Engineer: The target is a DUF427 domain-containing protein: MKAIWNNTIIADSNDIVEVEGNAYFPASAVKQEYLVESPTTSTCPWKGTARYYSLQVEGAENKDAAWYYPEPSQEAASIRGRVAFWKGVEIKE

The starting antibody Fv, numbered sequentially along each chain, is: VH: QVQLVQSGAEVKKPGASVKVSCKASGYTFTSYHMHWVRQAPGQGLEWMGYIIPGSGSAKYNEKFKGKATMTSDTSASTAYMELSSLRSDDTAVYYCARRLADLSSAFGYWGQGTTVTVSS VL: DIVMTQSPSTLSASVGDRVTITCKASQSILRVLAWYQQKPGKAPKLLISDASSLESGVPSRFSGSGSGTEFTLTISSLQPDDFATYFCQQSRKSPFTFGQGTKLEIK

Backbone model:
Amino acid sequence: MKAIWNNTIIADSNDIVEVEGNAYFPASAVKQEYLVESPTTSTCPWKGTARYYSLQVEGAENKDAAWYYPEPSQEAASIRGRVAFWKGVEIKE
Amino acid sequence: QVQLVQSGAEVKKPGASVKVSCKASGYTFTSYHMHWVRQAPGQGLEWMGYIIPGSGSAKYNEKFKGKATMTSDTSASTAYMELSSLRSDDTAVYYCARRLADLSSAFGYWGQGTTVTVSS
Amino acid sequence: DIVMTQSPSTLSASVGDRVTITCKASQSILRVLAWYQQKPGKAPKLLISDASSLESGVPSRFSGSGSGTEFTLTISSLQPDDFATYFCQQSRKSPFTFGQGTKLEIK
Repeated sequence: MKAIWNNTIIADSNDIVEVEGNAYFPASAVKQEYLVESPTTSTCPWKGTARYYSLQVEGAENKDAAWYYPEPSQEAASIRGRVAFWKGVEIKE
Repeated sequence: QVQLVQSGAEVKKPGASVKVSCKASGYTFTSYHMHWVRQAPGQGLEWMGYIIPGSGSAKYNEKFKGKATMTSDTSASTAYMELSSLRSDDTAVYYCARRLADLSSAFGYWGQGTTVTVSS
Repeated sequence: DIVMTQSPSTLSASVGDRVTITCKASQSILRVLAWYQQKPGKAPKLLISDASSLESGVPSRFSGSGSGTEFTLTISSLQPDDFATYFCQQSRKSPFTFGQGTKLEIK
């Protein structure tokens, strides 16, 4: 499974956890050169607090297009540290 | 204020096609998937799939592959769903829906529904 | 596909009654369950997300509970506005699936 944005593979893995229709990639499968740290956070009532990355590819930026839970609740332990994508990032087999 | 406004009711003959629109306002259209849900007369709700605005990629419930085609027009903040080779059992109300403010929530925002009637 | 089974299919009750609707998943959906209310000719309205989180503007007489495979929607004191059809829905795993519905009718 691949995460693709701006004609570029951002992440590629067959080790996916699906929660709420979102594909959660292992952190090691995400190409770090495209990630930009973001101060943005959000809180899910049952998963915990998400942190975000922006994507930057060849001068284009997709702000807060990736998220992860560094310290999820016990119920969401399966996605700890995994990265999911939104905002036009394509998820493809 | 998030609003999803769908196109009007359609009456079609078997074999025709129909394209339903869903115009979004009150949020950044490309930040959320647009989902489609159908409800046949006297039946429950069925998730059909979603379109990813911007990239143009769609994910379909396998049941509706080959029947439904989901697209979007980001300049018009509008999602579309086309149903092809219509049959009488395609008669249903079709809703567009968006999740709540975060991507992990249930469907908090719904269009008013578009009734598609397929009859000879 | 994850099958969502509601019970009962139809429920007759009076204003002031406490009612409970049950939803069972064919496999664990954690707490990724929503409850919707639908009145004739209207779109579904979200009542509860994440099994127990009450949506803004929904009366406090509505509550949800459960995790894993068994979930309940409870209305503690029925009001006239509550006579409708109720659906549960899982979004743990695609395809997202709905229960068949529970029609709540006035006795």

Analyst: All structures and binding effects here are predicted by computation rather than measured.

Engineer: Is VH S55H a neutral change for binding?

Analyst: No, it is predicted to be detrimental. This CDR-H2 serine only grazes target G88. The histidine variant cannot be placed reliably, so contacts do not explain the loss.

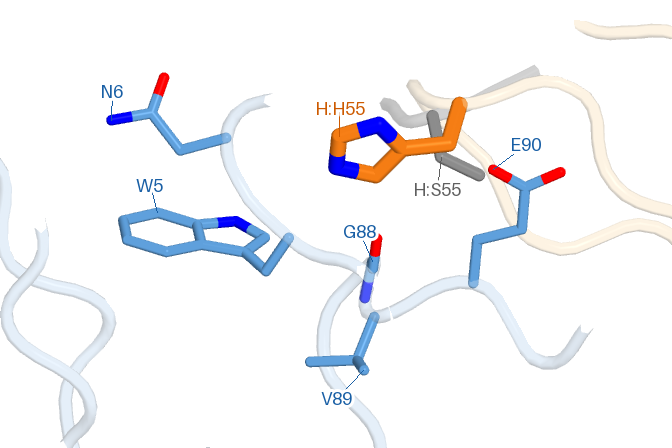
VH S55H near target G88 and E90, with the old side chain gray, the new one orange and target residues blue. Here and below, any dashes link polar atoms that lie close in one sampled model; the text follows the consensus of the predictions, so the two can differ.

Engineer: Would VH S57R be preferred over the baseline?

Analyst: No, the baseline is expected to bind better. Its CDR-H2 serine rests against target E90 and hydrogen-bonds to it. Arginine offers a complementary charge, but its placement is uncertain.

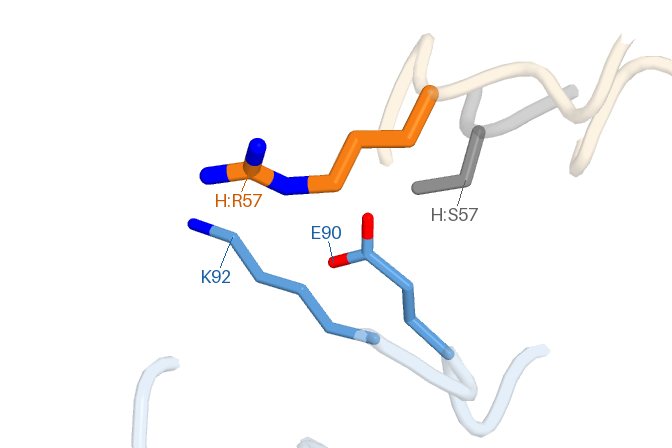
VH S57R beside target E90 and K92.

Engineer: Tell me plainly whether VL S91R/R92E helps or harms binding.

Analyst: It harms predicted binding. These CDR-L3 residues hydrogen-bond to the target backbone, S91 at E20 and G21, and R92 at E18 and E20. The candidate has no dependable structure, and neither mutation can be blamed alone.

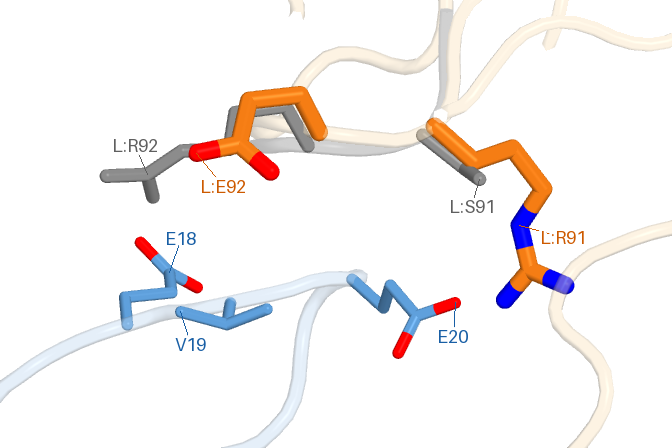
VL S91R/R92E with target E18, V19 and E20.

Engineer: Is VL S94D a stronger or weaker binder than the baseline?

Analyst: Weaker, as modelled. The CDR-L3 serine hydrogen-bonds to target E18 through both backbone and side chain. Aspartate might repel that glutamate, though its position is unresolved.

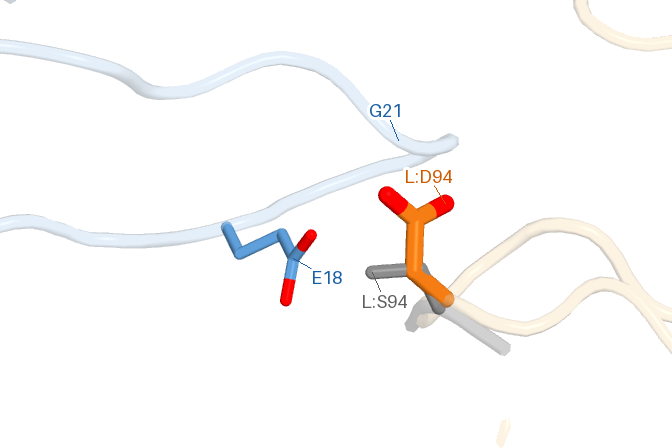
VL S94D near target E18 and G21.

Engineer: Does VH S55Y leave binding unchanged?

Analyst: No, predicted binding falls. Serine's light touch on target G88 gives way to an uncertain arrangement. Since histidine also loses, this spot may lack room for a ring.

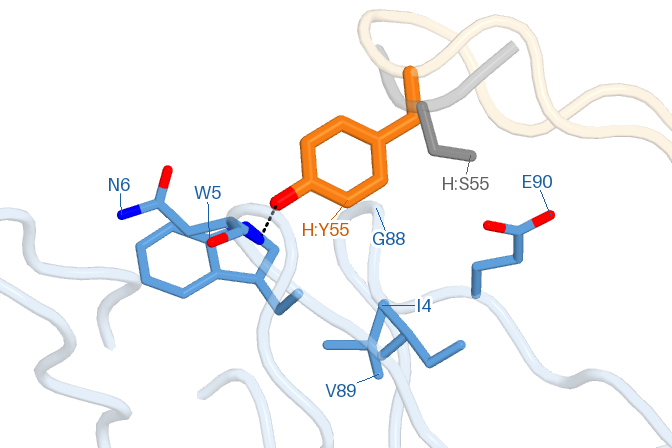
VH S55Y near target G88, V89 and E90.

Engineer: Would you choose VH S31D over the baseline?

Analyst: Yes, it is predicted to bind better and becomes the baseline. The CDR-H1 serine only brushes target W86 and K87, whereas aspartate settles against K87. An acid plausibly suits that positively charged loop residue.

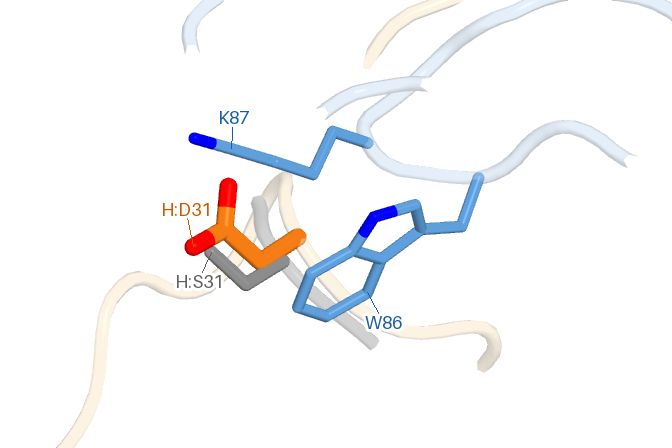
VH S31D beside target W86 and K87.

Engineer: Does VL R92L help or harm?

Analyst: It helps predicted binding greatly and is carried forward. Leucine gives up arginine's hydrogen bond to the target E18 backbone, keeps the backbone bond to E20 and lies against W46. Covering that tryptophan with a nonpolar side chain probably contributes.

Elsewhere, VH K59 gains a salt bridge to target E18, VH S105 a hydrogen bond to E20, and VL R31 one to the P45 backbone. VL R31 leaves target E75, while VL D50 and S91 lose hydrogen bonds to target W46 and E20, respectively.

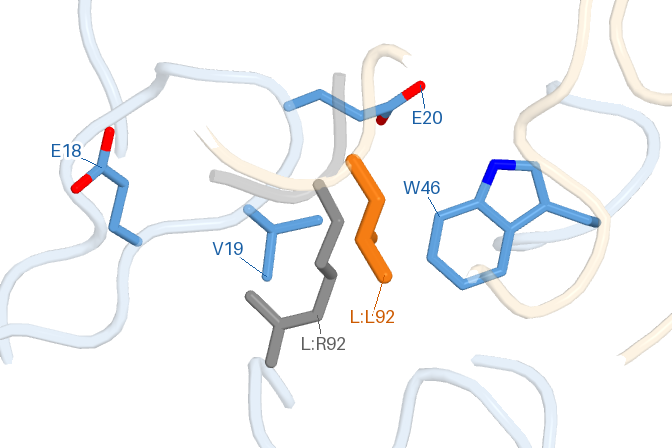
VL R92L with target E18, E20 and W46.

Engineer: Is VH D31E stronger or weaker than this baseline?

Analyst: Weaker, by prediction. Aspartate now has a backbone hydrogen bond to target K87. Glutamate stays against K87 and forms a salt bridge but loses that bond, while VL S94 gains a backbone bond to target E18. The shorter acid may fit the loop better.

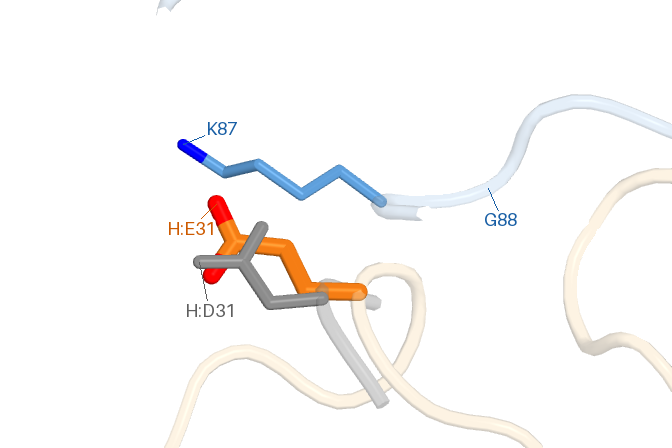
VH D31E beside target K87 and G88.

Engineer: Is VH A101R/VL S91Y neutral?

Analyst: No, it is computed to be beneficial, and both mutations join the baseline. In CDR-H3, alanine has no stable contact and arginine only skims target W86. The VL tyrosine, like serine, hardly reaches target E20.

The gain may be indirect. VH D31 forms a salt bridge with target K87, VH I52 shifts from target G88 to I91, and VH L103 trades contact with target W67 for a backbone hydrogen bond to N22. VH S105 loses its bond to target E20. Neither mutation can take individual credit.

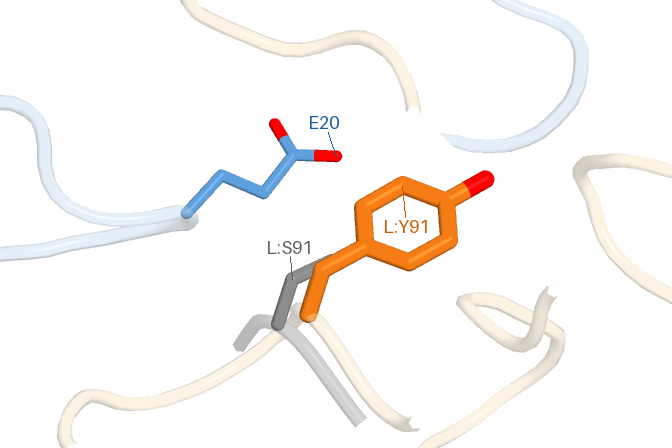
VL S91Y beside target E20.

Engineer: Would VH K59R be preferred for engaging the target?

Analyst: No, neither version is predicted to bind better, so lysine stays. Its salt bridge from CDR-H2 to target E18 disappears, and arginine finds no lasting partner. That bridge may contribute little.

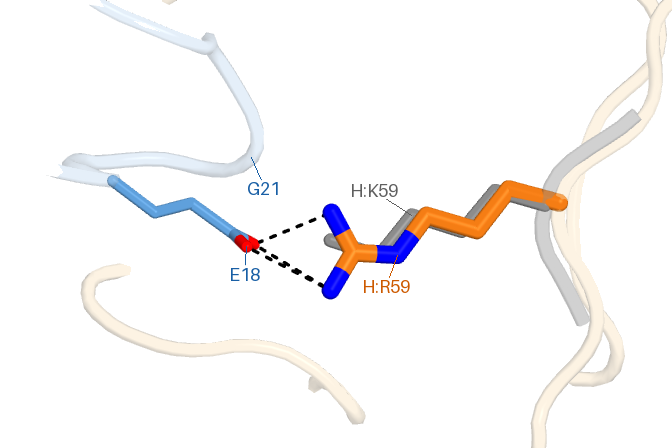
VH K59R near target E18 and G21.

Engineer: Plainly, does VH D102I help or harm?

Analyst: It harms predicted binding severely. The CDR-H3 aspartate scarcely meets target W86, while isoleucine presses against it. However, VH L103 moves from target W86 to W67, VH S104 stops packing against target E20, and VH D31 loses its salt bridge. The new contact seems to displace more useful ones.

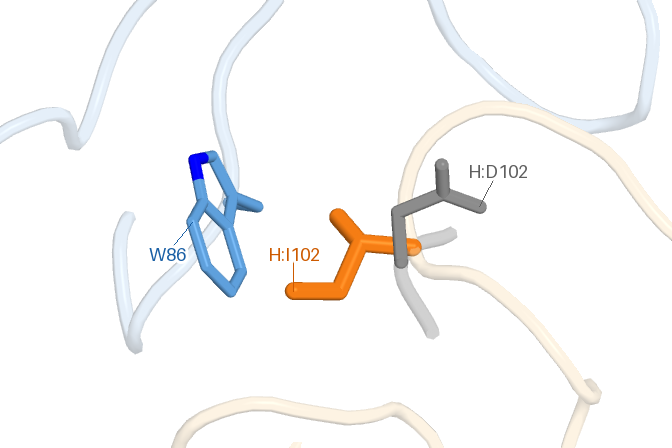
VH D102I beside target W86.

Engineer: Is VH S104P/VL F96Y stronger or weaker?

Analyst: Much weaker, as computed. VH S104 contacts target E20 and hydrogen-bonds to N22, while VL F96 covers target E20 and G21. Proline removes hydrogen-bond donors and tyrosine adds a hydroxyl, but without a reliable structure or separate variants, the cause stays open.

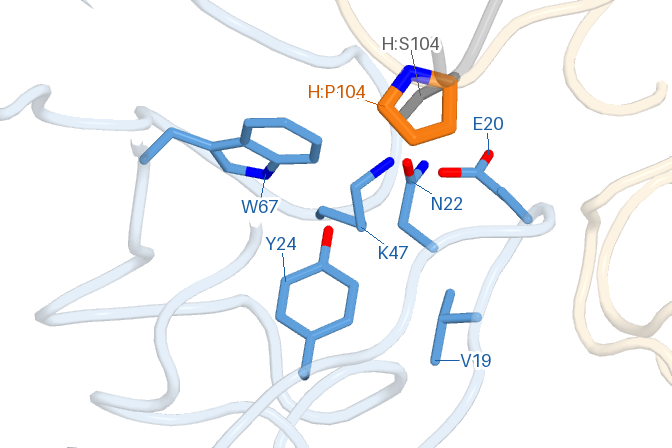
VH S104P among target E20, N22 and W67.

Engineer: Is VL R31V/S94N neutral as far as binding goes?

Analyst: Yes, it is predicted to be about neutral, and the baseline stays. In CDR-L1, valine keeps arginine's contact with target W46 but loses the bond to the P45 backbone. Asparagine drops serine's bond to target E18, only brushing E18 and G21. Both bonds look dispensable, unless the mutations offset each other.

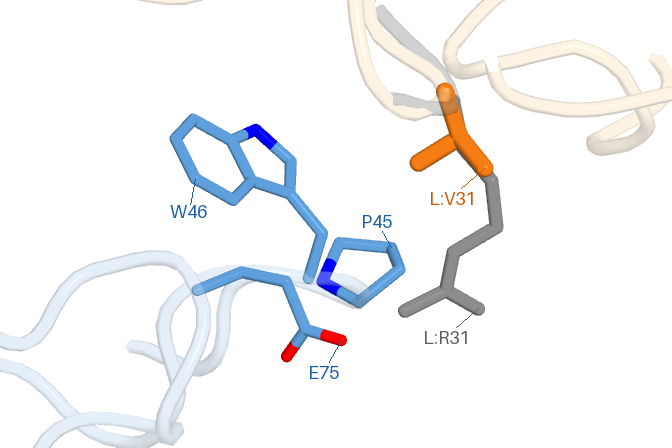
VL R31V with target P45, W46 and E75.

Engineer: Would VH Y50L/D102I be preferred over the baseline?

Analyst: No, the baseline is expected to bind far better. Leucine loses tyrosine's faint contact with target G21. Isoleucine reaches target W67 and W86, and VH R99 and L103 gain contacts. Yet VH D31 loses its backbone bond and salt bridge to target K87, and VH I52 leaves target I91. D102I is very costly alone, so the effect of Y50L is unclear.

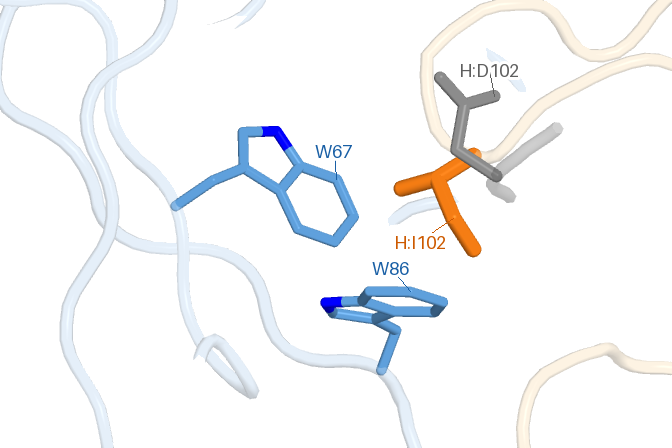
VH D102I with target W67 and W86.

Engineer: Does VH S57R/VL Y91G help or harm?

Analyst: The predicted harm is large. Arginine replaces serine's hydrogen bond to target E90 with a salt bridge, but also approaches the positive target K92. Glycine, like tyrosine, makes little contact. Despite some new packing elsewhere, VH I52, S55 and K59 lose their contacts with target I91, E90 and E18, respectively. Repulsion would fit the loss from S57R alone, though glycine may contribute too.

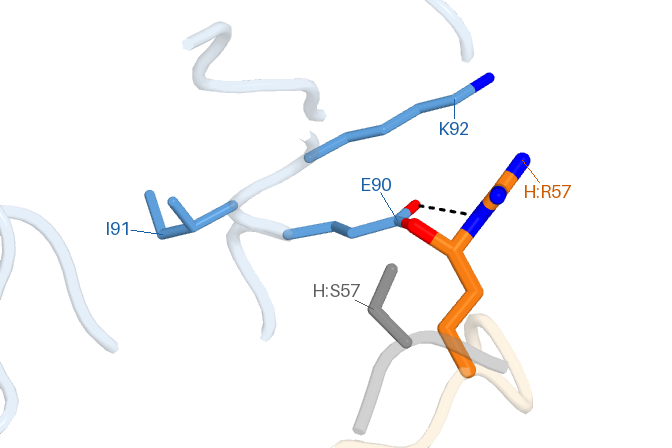
VH S57R beside target E90, I91 and K92.

Engineer: Is VH I52T a stronger or weaker binder?

Analyst: Far weaker, in the predictions. The CDR-H2 isoleucine lies against I91 on a target strand. The smaller, more polar threonine meets target G88 instead, and VH D31 loses its salt bridge. Nonpolar reach appears to matter here.

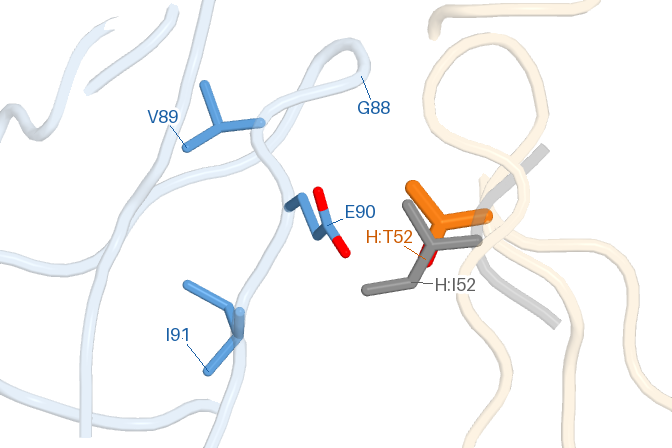
VH I52T near target G88 and I91.

Engineer: Is VH S57M a neutral mutation?

Analyst: No, it is modelled as detrimental. Methionine contacts target E90 and I91, but serine's hydrogen bond to E90 goes, as does the contact between VH I52 and target I91. As with arginine, a long side chain seems a poor trade for the small hydroxyl.

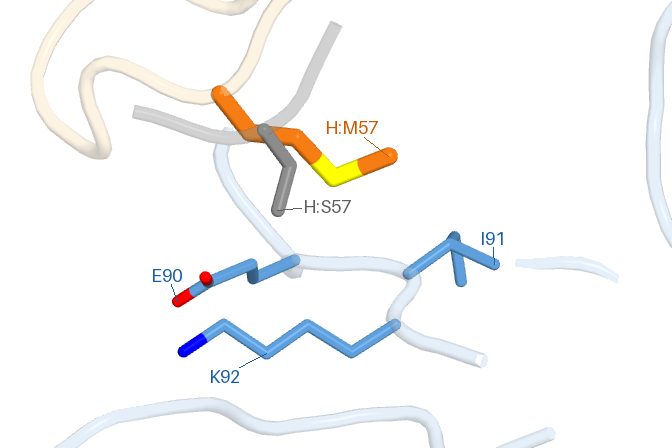
VH S57M beside target E90, I91 and K92.

Engineer: Which candidate is best overall?

Analyst: The one carrying VH S31D/A101R and VL S91Y/R92L. It has a confidently modelled interface and is predicted to bind far better than the start: VH: QVQLVQSGAEVKKPGASVKVSCKASGYTFTDYHMHWVRQAPGQGLEWMGYIIPGSGSAKYNEKFKGKATMTSDTSASTAYMELSSLRSDDTAVYYCARRLRDLSSAFGYWGQGTTVTVSS VL: DIVMTQSPSTLSASVGDRVTITCKASQSILRVLAWYQQKPGKAPKLLISDASSLESGVPSRFSGSGSGTEFTLTISSLQPDDFATYFCQQYLKSPFTFGQGTKLEIK

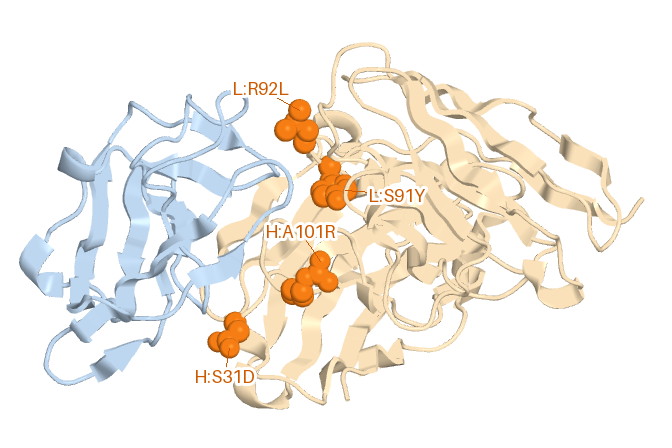
The final complex, with the target pale blue, the binder pale orange and side chains that differ from the start as orange spheres.

Engineer: What does this target want from a binder?

Analyst: The predictions favor nonpolar cover for its hydrophobic residues, most clearly leucine at VL 92 against target W46 and isoleucine at VH 52 against target I91. VL L30, R31 and V32 also surround target W46, while VH Y32 and L103 cover target W86.

They favor short polar side chains too: aspartate at VH 31 for target K87, and serine at VH 55 and 57 near target E90. The target's E20 to N22 stretch is held by hydrogen bonds from VH R99, L103 and S104 and the VL L92 backbone, with VL F96 alongside. VH R101 and VL Y91 are supported as a pair.

They disfavor rings at VH 55, long side chains at VH 57, aspartate at VL 94 and isoleucine at VH 102. An added salt bridge or hydrophobic contact can still lower predicted binding when established contacts are lost with it.